The surface this binder covers is mostly helical: a strip of leucine, isoleucine, alanine and tyrosine side chains, bordered by arginines and other polar residues. It belongs to an antitoxin Xre/MbcA/ParS toxin-binding domain-containing protein from the Stenotrophomonas maltophilia group.

Target sequence: MSMRIVGIDSALAGPALRSFSQIANAWSLSIVEQGAVLGQPEDVVLALAQTGVVEGLQQEALERISYVLGIYRALHTIFPNRTQADGWIRRPNNARLFNGAPALALMCSGSVDDLAAIREYLEAEGRLDAQSPAIDGPDQTEMH

The starting minibinder, 63 residues long: PPSFLSRGELRRLREDIDFVERRFNNPALAAAAGQPFDKSPEGRRKWARATGFTEAQIEEFLA

Predicted structure:
Amino acid sequence: MSMRIVGIDSALAGPALRSFSQIANAWSLSIVEQGAVLGQPEDVVLALAQTGVVEGLQQEALERISYVLGIYRALHTIFPNRTQADGWIRRPNNARLFNGAPALALMCSGSVDDLAAIREYLEAEGRLDAQSPAIDGPDQTEMH
Amino acid sequence: PPSFLSRGELRRLREDIDFVERRFNNPALAAAAGQPFDKSPEGRRKWARATGFTEAQIEEFLA
């Protein structure tokens, strides 16, 4: 199955940008931090916030937003406490990926690959957390 | 530099958007789902406030 490339006018760009803005607010990201995450200059971030128009939004910015949304979802799956989930990106982290720095430092590196790596790291952590309990209800009497 | 989303990544993005929208439980955003962005000065101010800009920053942008 060939990968299908989607243009920047896709129906998801508007909803994605609005969701990113809500997450940025929940994480208390400054305009500078938002620019680093989106790979956009600070004045571009301010202009997007002022107009809300997604025309001209580059495919890479949409890709970065998609990783950020995935990071947010993974955190709120792993951590039931919203304050813990929203604070995680600022906590120093000794995992090899972060080497003692907060995840936010890596998120602001300017590299889209760093965002993808954080999403993968958190999704792997979520899978490990989900494997422990026998809550799937192995009731063998359900057969009729 | 070329950047793209596969069909699978787009499906994931839609699912994640749904999660985020539910998580924030924002009636204004939920009611706006499927509607075009409001480009009026009031719509732009509303959107800027939702992204966390201060009133001083908003006045600067819209002046």
């Amino acid at each position: 199955m060939s990968m299908r490339i989607v243009g920047i006018d896709s129906a998801l760009a508007g909803p994605a940008l609005r969701s990113f803005s809500q997450i940025a607010n929940a994480w208390s990201l400054s305009i500078v931090e938002q620019g680093a995450v989106l790979g956009q200059p600070e004045d571009v971030v301010l202009a997007l916030a002022q107009t809300g128009v997604v025309e001209g939004l580059q495919q890479e910015a949409l890709e970065r937003i998609s990783y950020v949304l995935g990071i947010y979802r993974a955190l709120h799956t792993i951590f039931p406490n919203r304050t813990q989930a929203d604070g995680w990106i600022r906590r120093p982290n000794n995992a090899r990926l972060f080497n003692g720095a907060p995840a936010l430092a890596l998120m602001c590196s300017g590299s889209v690959d760093d965002l993808a790596a954080i999403r993968e790291y958190l999704e792997a952590e979520g899978r490990l957390d989900a494997q422990s309990p026998a809550i799937d209800g192995p009731d063998q009497t359900e057969m009729h | 530099p070329p950047s793209f989303l596969s069909r699978g990544e787009l499906r994931r993005l839609r699912e994640d958007i749904d999660f985020v929208e539910r998580r924030f439980n924002n009636p204004a955003l939920a009611a706006a789902a499927g509607q075009p962005f409001d480009k009026s000065p009031e719509g732009r101010r509303k959107w800027a406030r939702a992204t966390g800009f201060t009133e001083a920053q908003i006045e600067e942008f819209l002046a």

Every structure and binding outcome here is a computer prediction, not a measurement.

At the start, the binder's first helix lays L13, I17, F19, V20 and F24 along the strip, while its E9 and D16 pair with target arginines. The other three helices and the loops add contacts alongside. Each step makes changes to the best binder so far, called the incumbent.

## Step 1: Two threonines

Problem: Is the target expected to be bound less tightly after L13->T/W47->T?

Solution: Yes, less tightly. In the incumbent, L13 on helix 1 rests against target L12, L62 and S66, and W47 on helix 3 against target R18, A49 and G52. The variant cannot be placed reliably. Small, polar threonine probably fills these spaces poorly, though either change could be responsible.

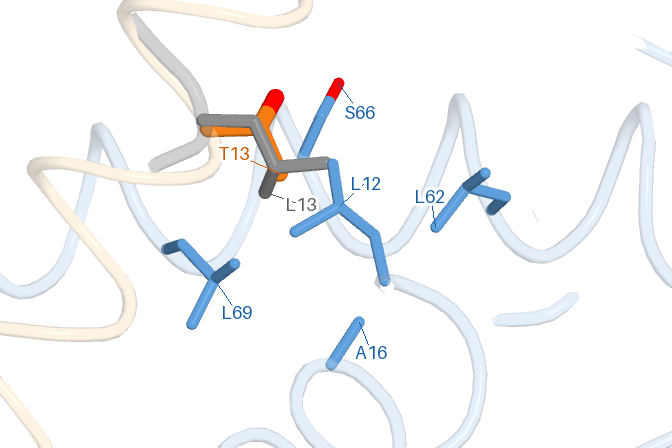
L13->T beside target L12, L62 and S66, with the old side chain gray, the new one orange and target residues blue. Here and below, any dashes link polar atoms that lie close in one sampled model; the text counts only contacts that most of the models share.

## Step 2: Tyrosine and serine

Problem: Is the R12->Y/T51->S variant predicted to bind more strongly?

Solution: No, it appears to bind more weakly. Binder R12 forms a salt bridge with target E123, despite lying near the target's positive R119, and binder T51 touches target S21. No dependable pose emerges, but tyrosine cannot keep that bridge, which may contribute.

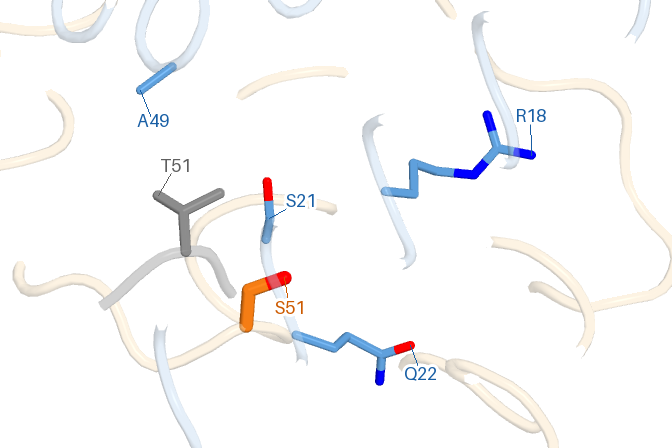
T51->S, overlaid on the earlier pose, near target R18, S21 and A49.

## Step 3: Two loops and helix 4

Problem: Is L5->Y/F37->L/F61->Y a stronger predicted binder than the incumbent?

Solution: No, about equivalent, so the incumbent stays. Binder position 5 trades target L62 and E63 for Q59, position 37 loses most of its contact with target T51 and G52, and position 61 keeps target L46. The binder shifts and its E15 gains a salt bridge to target R73, perhaps offsetting the lost packing.

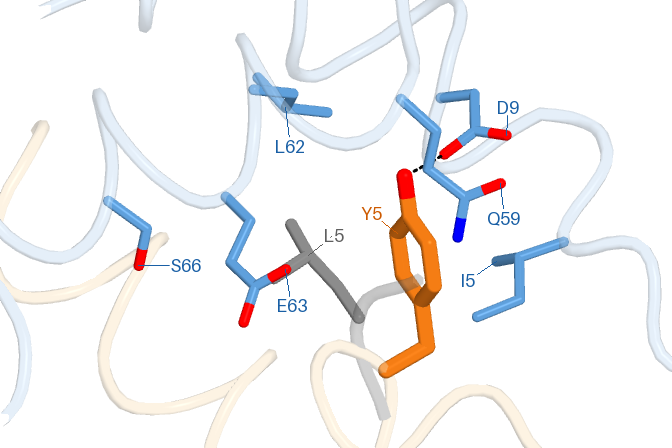
L5->Y near target Q59, L62 and E63.

## Step 4: Positions 4, 13 and 29

Problem: What is the predicted consequence of F4->M/L13->D/L29->I for target engagement?

Solution: Probably weaker engagement. The incumbent's F4 only grazes target E63, and its L29 meets target Q22, but its L13 sits between target leucines. Burying a charged aspartate there is a plausible cost, although the variant has no trustworthy pose to confirm it.

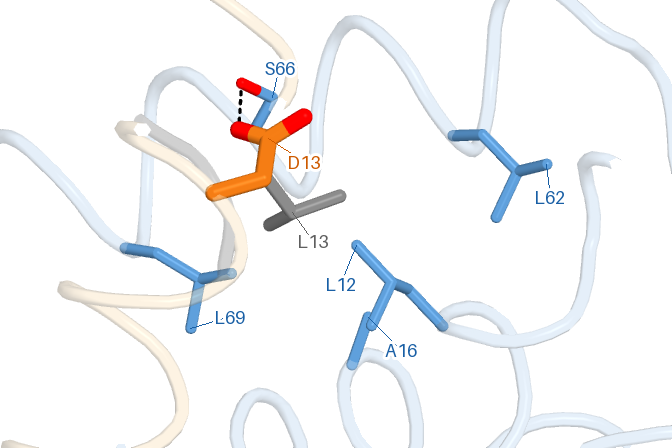
L13->D among target L12, A16, L62 and L69.

## Step 5: Two tyrosines

Problem: Should we expect the target to be bound less tightly after A50->Y/F53->Y?

Solution: No, more tightly, and both changes carry forward. Binder A50, on helix 3, had no steady partner, and F53 in the following loop touched target A49. The pose now shifts to reach another patch. Y50 lies against target I78, F79, L122, E125 and D129 and hydrogen-bonds to the target backbone at E125 and G126. Y53 meets target P92 and N94, bonding to the P92 backbone. Tyrosine's ring and hydroxyl seem to suit this mixed surface, but neither change is tested alone.

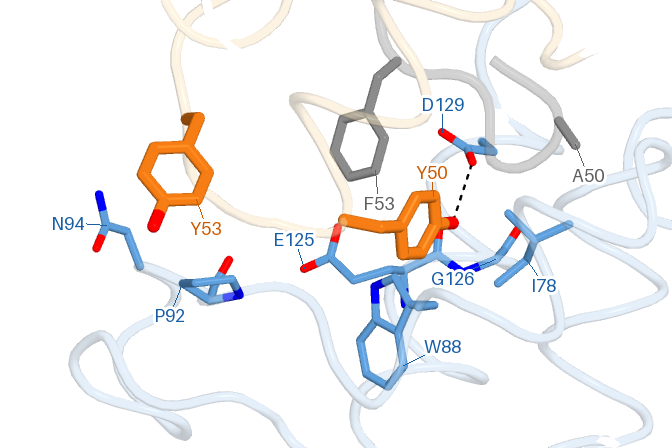
A50->Y/F53->Y near target I78, P92, N94 and E125, with the old binder overlaid on the new pose.

## Step 6: The helix 3 tryptophan

Problem: Is the W47->I variant predicted to bind more strongly?

Solution: No, it looks weaker. In the incumbent's pose, W47 spreads across target F79, Q84, W88 and R91. Isoleucine finds no lasting contact, the binder moves, and hydrogen bonds to target N81 and R82 disappear. The broad ring probably helps hold this arrangement together.

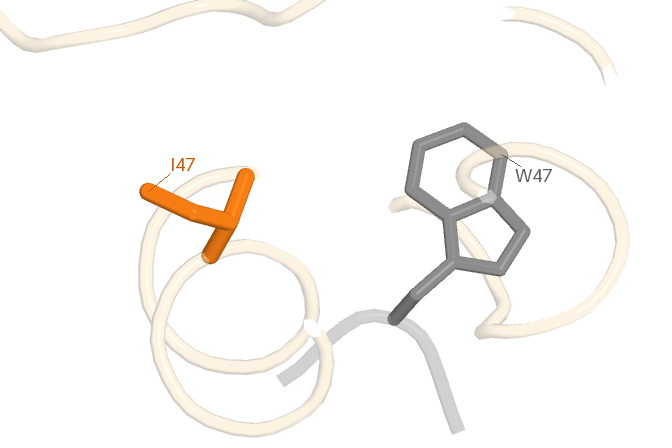
W47->I, with the old binder overlaid on the new pose and no target residue close enough to draw.

## Step 7: Two glutamates

Problem: Does D16->E/R23->E make a stronger modelled binder than the incumbent?

Solution: No, a comparable one, and it is not kept. On helix 1, position 16 switches its salt bridge from target R73 to R119, while binder E9 loses its own bridge to R119. Position 23 gives up a hydrogen bond to target H76 but turns a like-charge encounter with target R82 into a salt bridge. The trades may simply cancel.

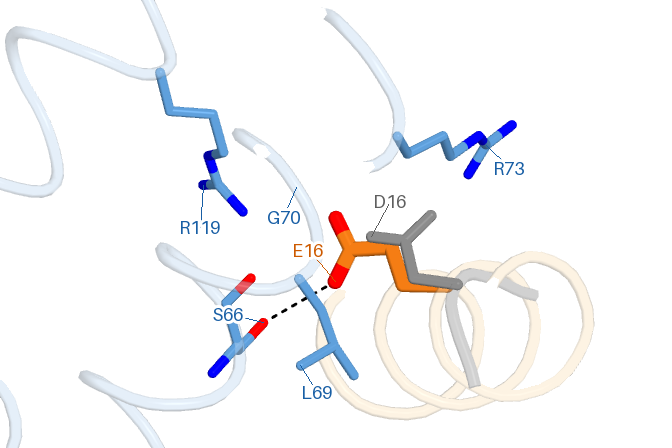
D16->E near target L69, R73 and R119.

## Step 8: Positions 4, 17 and 49

Problem: How is F4->Y/I17->T/R49->E expected to affect engagement?

Solution: It probably weakens it. In the incumbent, F4 touches target Q59, I17 nestles against target P15, A16 and L69, and R49 pairs with target D129. The variant's placement is uncertain. A hydroxyl in a nonpolar patch and an acid facing another acid are both possible culprits.

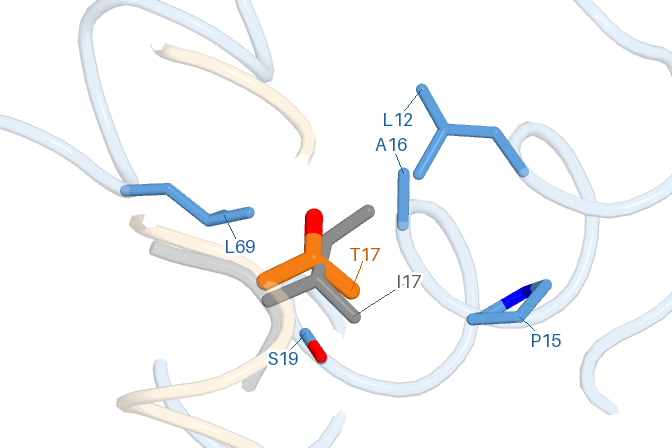
I17->T beside target P15, A16 and L69.

## Step 9: Helices 1 and 2

Problem: Will predicted binding be less tight after L10->R/A33->V/G34->N?

Solution: No, far tighter, and all three changes enter the incumbent. Binder L10 touched only target I8. Arginine keeps that contact, extends to target L12 and forms a salt bridge with target D9, using both its long stem and its charged tip. On helix 2, V33 merely brushes target P80, while N34 hydrogen-bonds to the backbone of target R82, where glycine had no steady contact. Either new polar link could contribute.

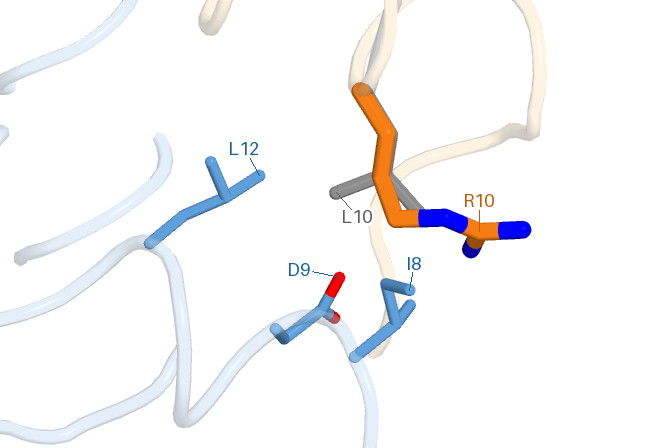
L10->R beside target I8, D9 and L12.

## Step 10: Positions 10, 13 and 35

Problem: Is R10->F/L13->P/Q35->L predicted to bind more strongly?

Solution: No, it appears to bind far more weakly, with no reliable pose. Phenylalanine cannot pair with the charge of target D9. Proline replaces a well-packed leucine and may distort helix 1. Binder Q35, in a loop, had contacted target P80 and N81. The blame cannot be divided among the three.

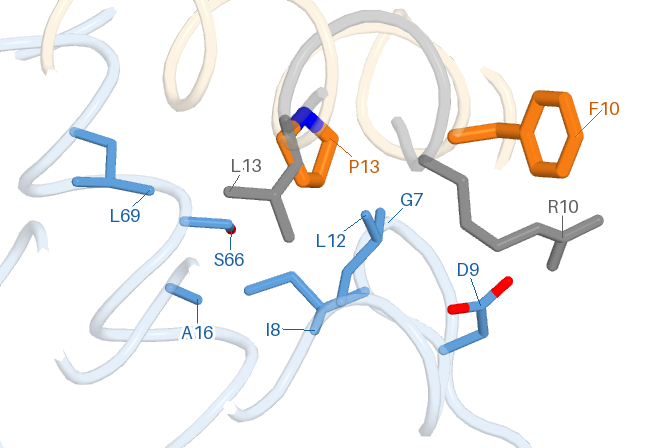
R10->F/L13->P near target I8, D9, L12 and S66.

## Step 11: Position 5 alone

Problem: Is L5->Y a stronger computed binder than the incumbent?

Solution: No, far weaker. The loop leucine lay against target L62 and E63, whereas tyrosine turns to target G7, I8 and Q59. Binder R10 loses target L12, binder L13 loses target L62, and binder N34 loses its bond to target R82. The larger ring may unsettle its neighbors. In step 3 this change was part of a neutral set, so its cost seems to depend on context.

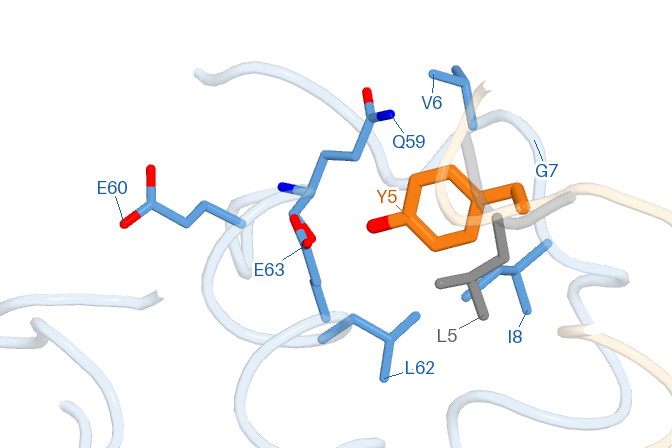
L5->Y among target G7, I8, Q59 and L62.

## Step 12: Leucine on helix 3

Problem: What does T51->L do to predicted engagement?

Solution: It probably strengthens it, and the variant becomes the incumbent. Binder T51 made a backbone hydrogen bond with target N94. With leucine, the pose shifts and helix 3 returns to its starting patch. L51 fits against target R18, S21 and A49, and its backbone bonds to target N25. The added nonpolar packing may outweigh the losses, which include the bridge between binder R10 and target D9.

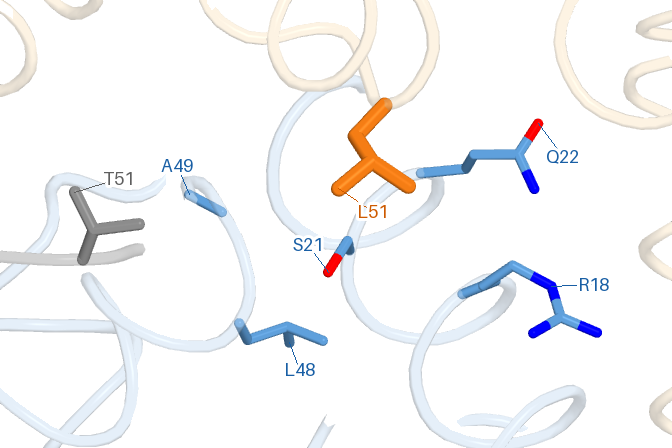
T51->L near target R18, S21 and A49, with the old binder overlaid on the new pose.

## Step 13: Leucine on helix 1

Problem: Is the target predicted to be held less tightly after F24->L?

Solution: Yes, much less tightly. Leucine touches the same target residues as phenylalanine, Q22, I23, A26 and Y72, so those contacts alone do not explain the drop. Elsewhere, binder N26, L29 and R44 lose links to target Q22, R18 and Q50, respectively. The ring may help seat the rest of the binder.

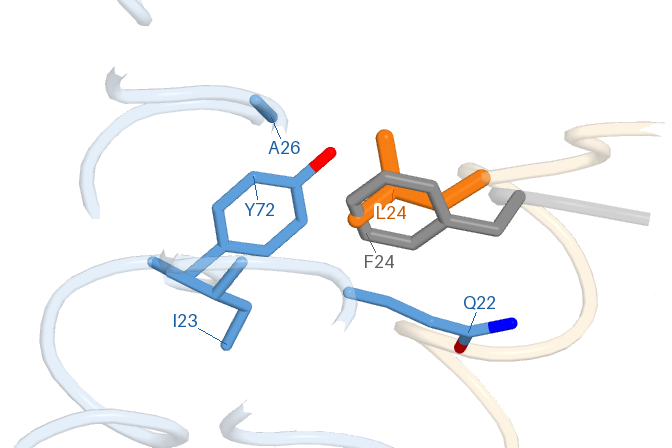
F24->L against target Q22, I23, A26 and Y72.

## Step 14: Positions 16, 24 and 29

Problem: Is D16->S/F24->W/L29->I expected to bind more strongly?

Solution: No, it looks much weaker. Binder S16 cannot keep the salt bridge to target R73. W24 retains only target Q22, suggesting that tryptophan is too bulky for the phenylalanine's site. On helix 2, I29 lets go of target R18 and Q22. Any of these could matter.

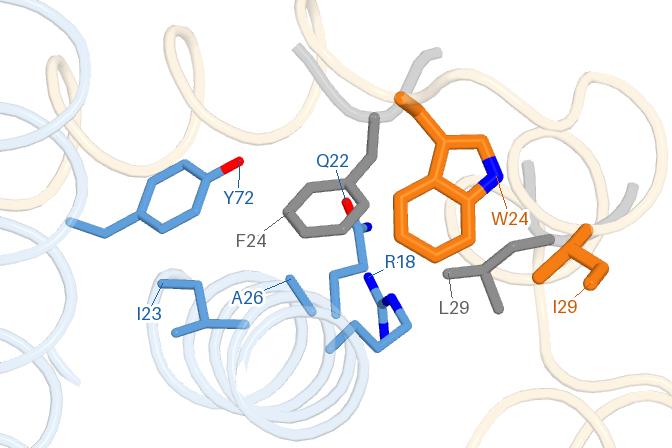
F24->W/L29->I near target R18, Q22, I23 and Y72.

## Step 15: Histidine at 51

Problem: Is L51->H a stronger predicted binder than the incumbent?

Solution: No, much weaker. Histidine leaves the leucine's site at target R18, S21 and A49 and only skims target L29, S30 and Q34. The pose shifts, and although binder W47 finds new partners, helix 2 loses contacts with target R18. A polar ring seems a poor substitute for leucine's greasy branches.

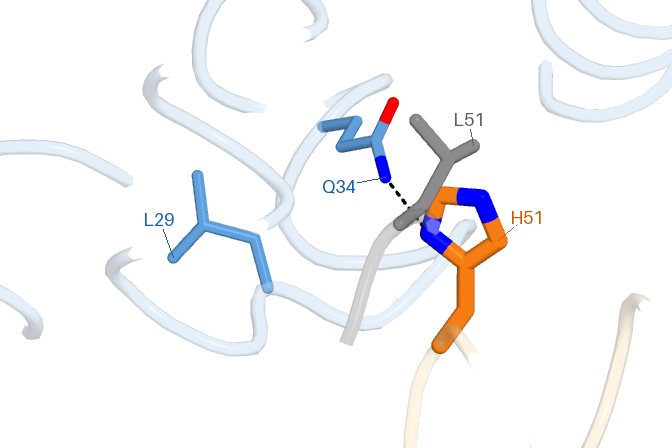
L51->H near target L29 and Q34, with the old binder overlaid on the new pose.

## Step 16: Lysine in a loop

Problem: What is the expected effect of F37->K on engagement?

Solution: Probably far weaker engagement. Binder F37 lies over target T51 and G52, where glycine leaves room for a flat ring. Flexible, charged lysine makes no stable contact, and binder L29 and V33 also lose target R18. The ring may brace the neighboring helix.

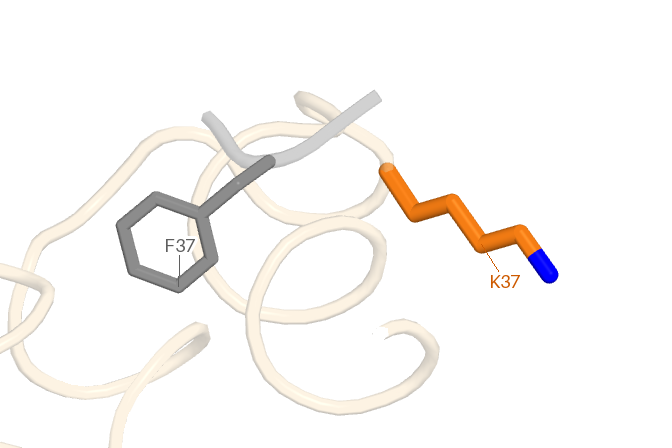
F37->K, with the old binder overlaid on the new pose and no target residue near enough to show.

## Step 17: Positions 23, 29 and 51

Problem: Will modelled binding be less tight after R23->A/L29->V/L51->F?

Solution: Yes, far less tight. Binder A23 keeps target Y72 but loses the arginine's packing against target H76 and R82. The shorter V29 scarcely reaches target Q22. F51 keeps target S21 and A49 while exchanging R18 for V45. Trimming two side chains plausibly thins the interface, though the larger ring could also be at fault.

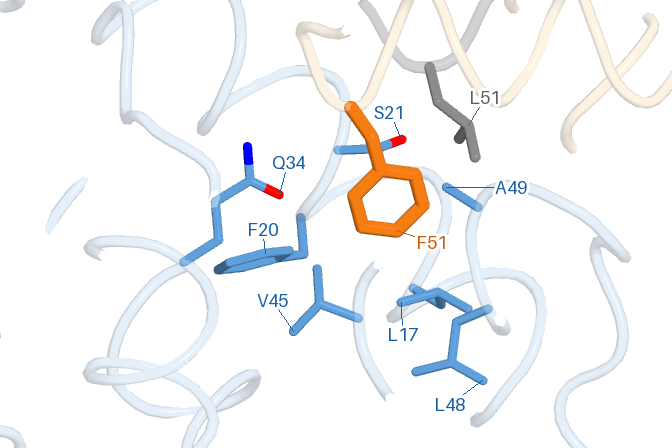
L51->F near target S21, Q34, V45 and A49, with the old binder overlaid on the new pose.

## Step 18: Helices 1 and 4

Problem: Is E15->F/F19->L/Q57->M predicted to bind more strongly?

Solution: No, it appears far weaker. The incumbent's E15 and Q57 hardly reach the target, whereas its F19 presses against target Y72, R73 and H76. Losing that ring is a natural suspect, but the variant yields no credible pose to check.

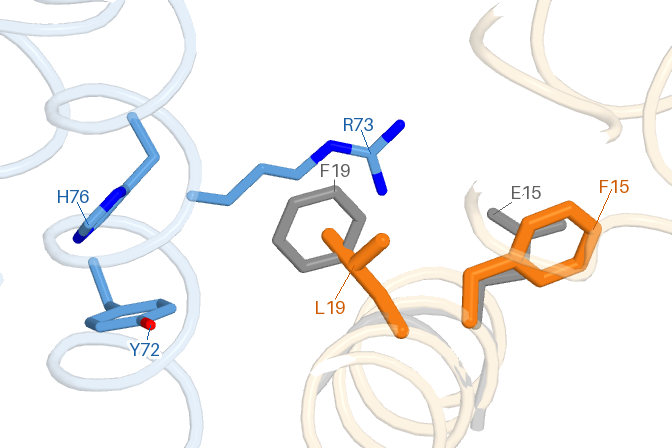
E15->F/F19->L beside target Y72, R73 and H76.

## Step 19: Three phenylalanines

Problem: Is F4->Q/F24->I/F37->L a stronger computed binder than the incumbent?

Solution: No, far weaker. Binder position 4 moves its packing from target Q59 to D9, I24 no longer reaches target A26, and L37 leaves target T51 and G52. The outlying contacts lost in step 13 vanish again, consistent with a supporting role for F24.

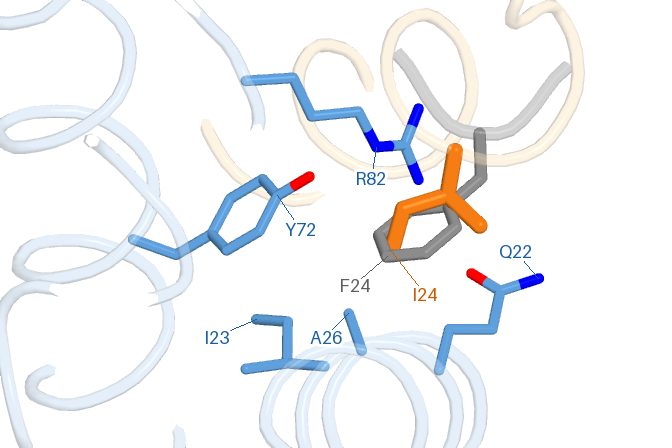
F24->I near target Q22, I23, A26 and Y72.

## What this target wants

The best design is the incumbent from step 12. It carries L10->R/A33->V/G34->N/A50->Y/T51->L/F53->Y and is predicted to bind far more strongly than the start.

Final sequence: PPSFLSRGERRRLREDIDFVERRFNNPALAAAVNQPFDKSPEGRRKWARYLGYTEAQIEEFLA

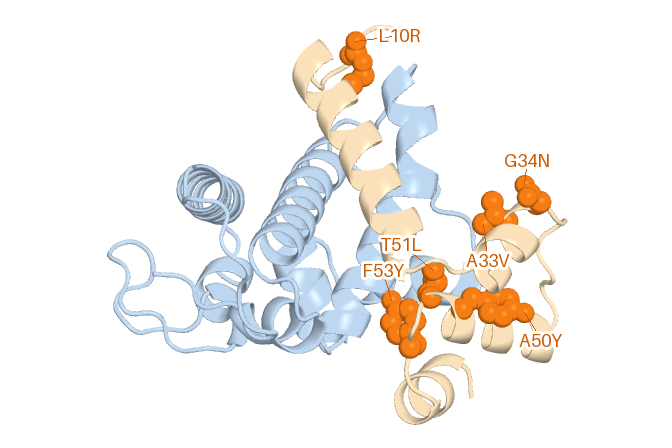
The final complex, with the target pale blue, the binder pale orange and side chains that differ from the start as orange spheres.

The predictions favor a nonpolar face on helix 1. Binder L13 and I17 cover the target's L12, A16 and L69, while binder F19, V20 and F24 surround target Y72. The evidence is clearest for phenylalanine at 24, where even leucine is costly. At the edges, binder E9, R12 and D16 meet opposite charges on target R119, E123 and R73.

Beyond that helix, the predictions favor a flat ring at binder position 37 over target T51 and G52, and leucine at 51 against target R18, S21 and A49. Binder L29, V33 and W47 also gather around target R18, and binder Y53 hydrogen-bonds to target Q34. Changes that arrived in groups deserve caution: the binder's N34 and Y50 have no steady contacts in the final pose, and its R10 keeps only its packing.

The models suggest avoiding polar residues or proline at binder positions 13 and 17, though these appear only in combinations. They argue more directly against histidine at 51, lysine at 37, replacing F24, shrinking W47 and, at least in one background, tyrosine at 5.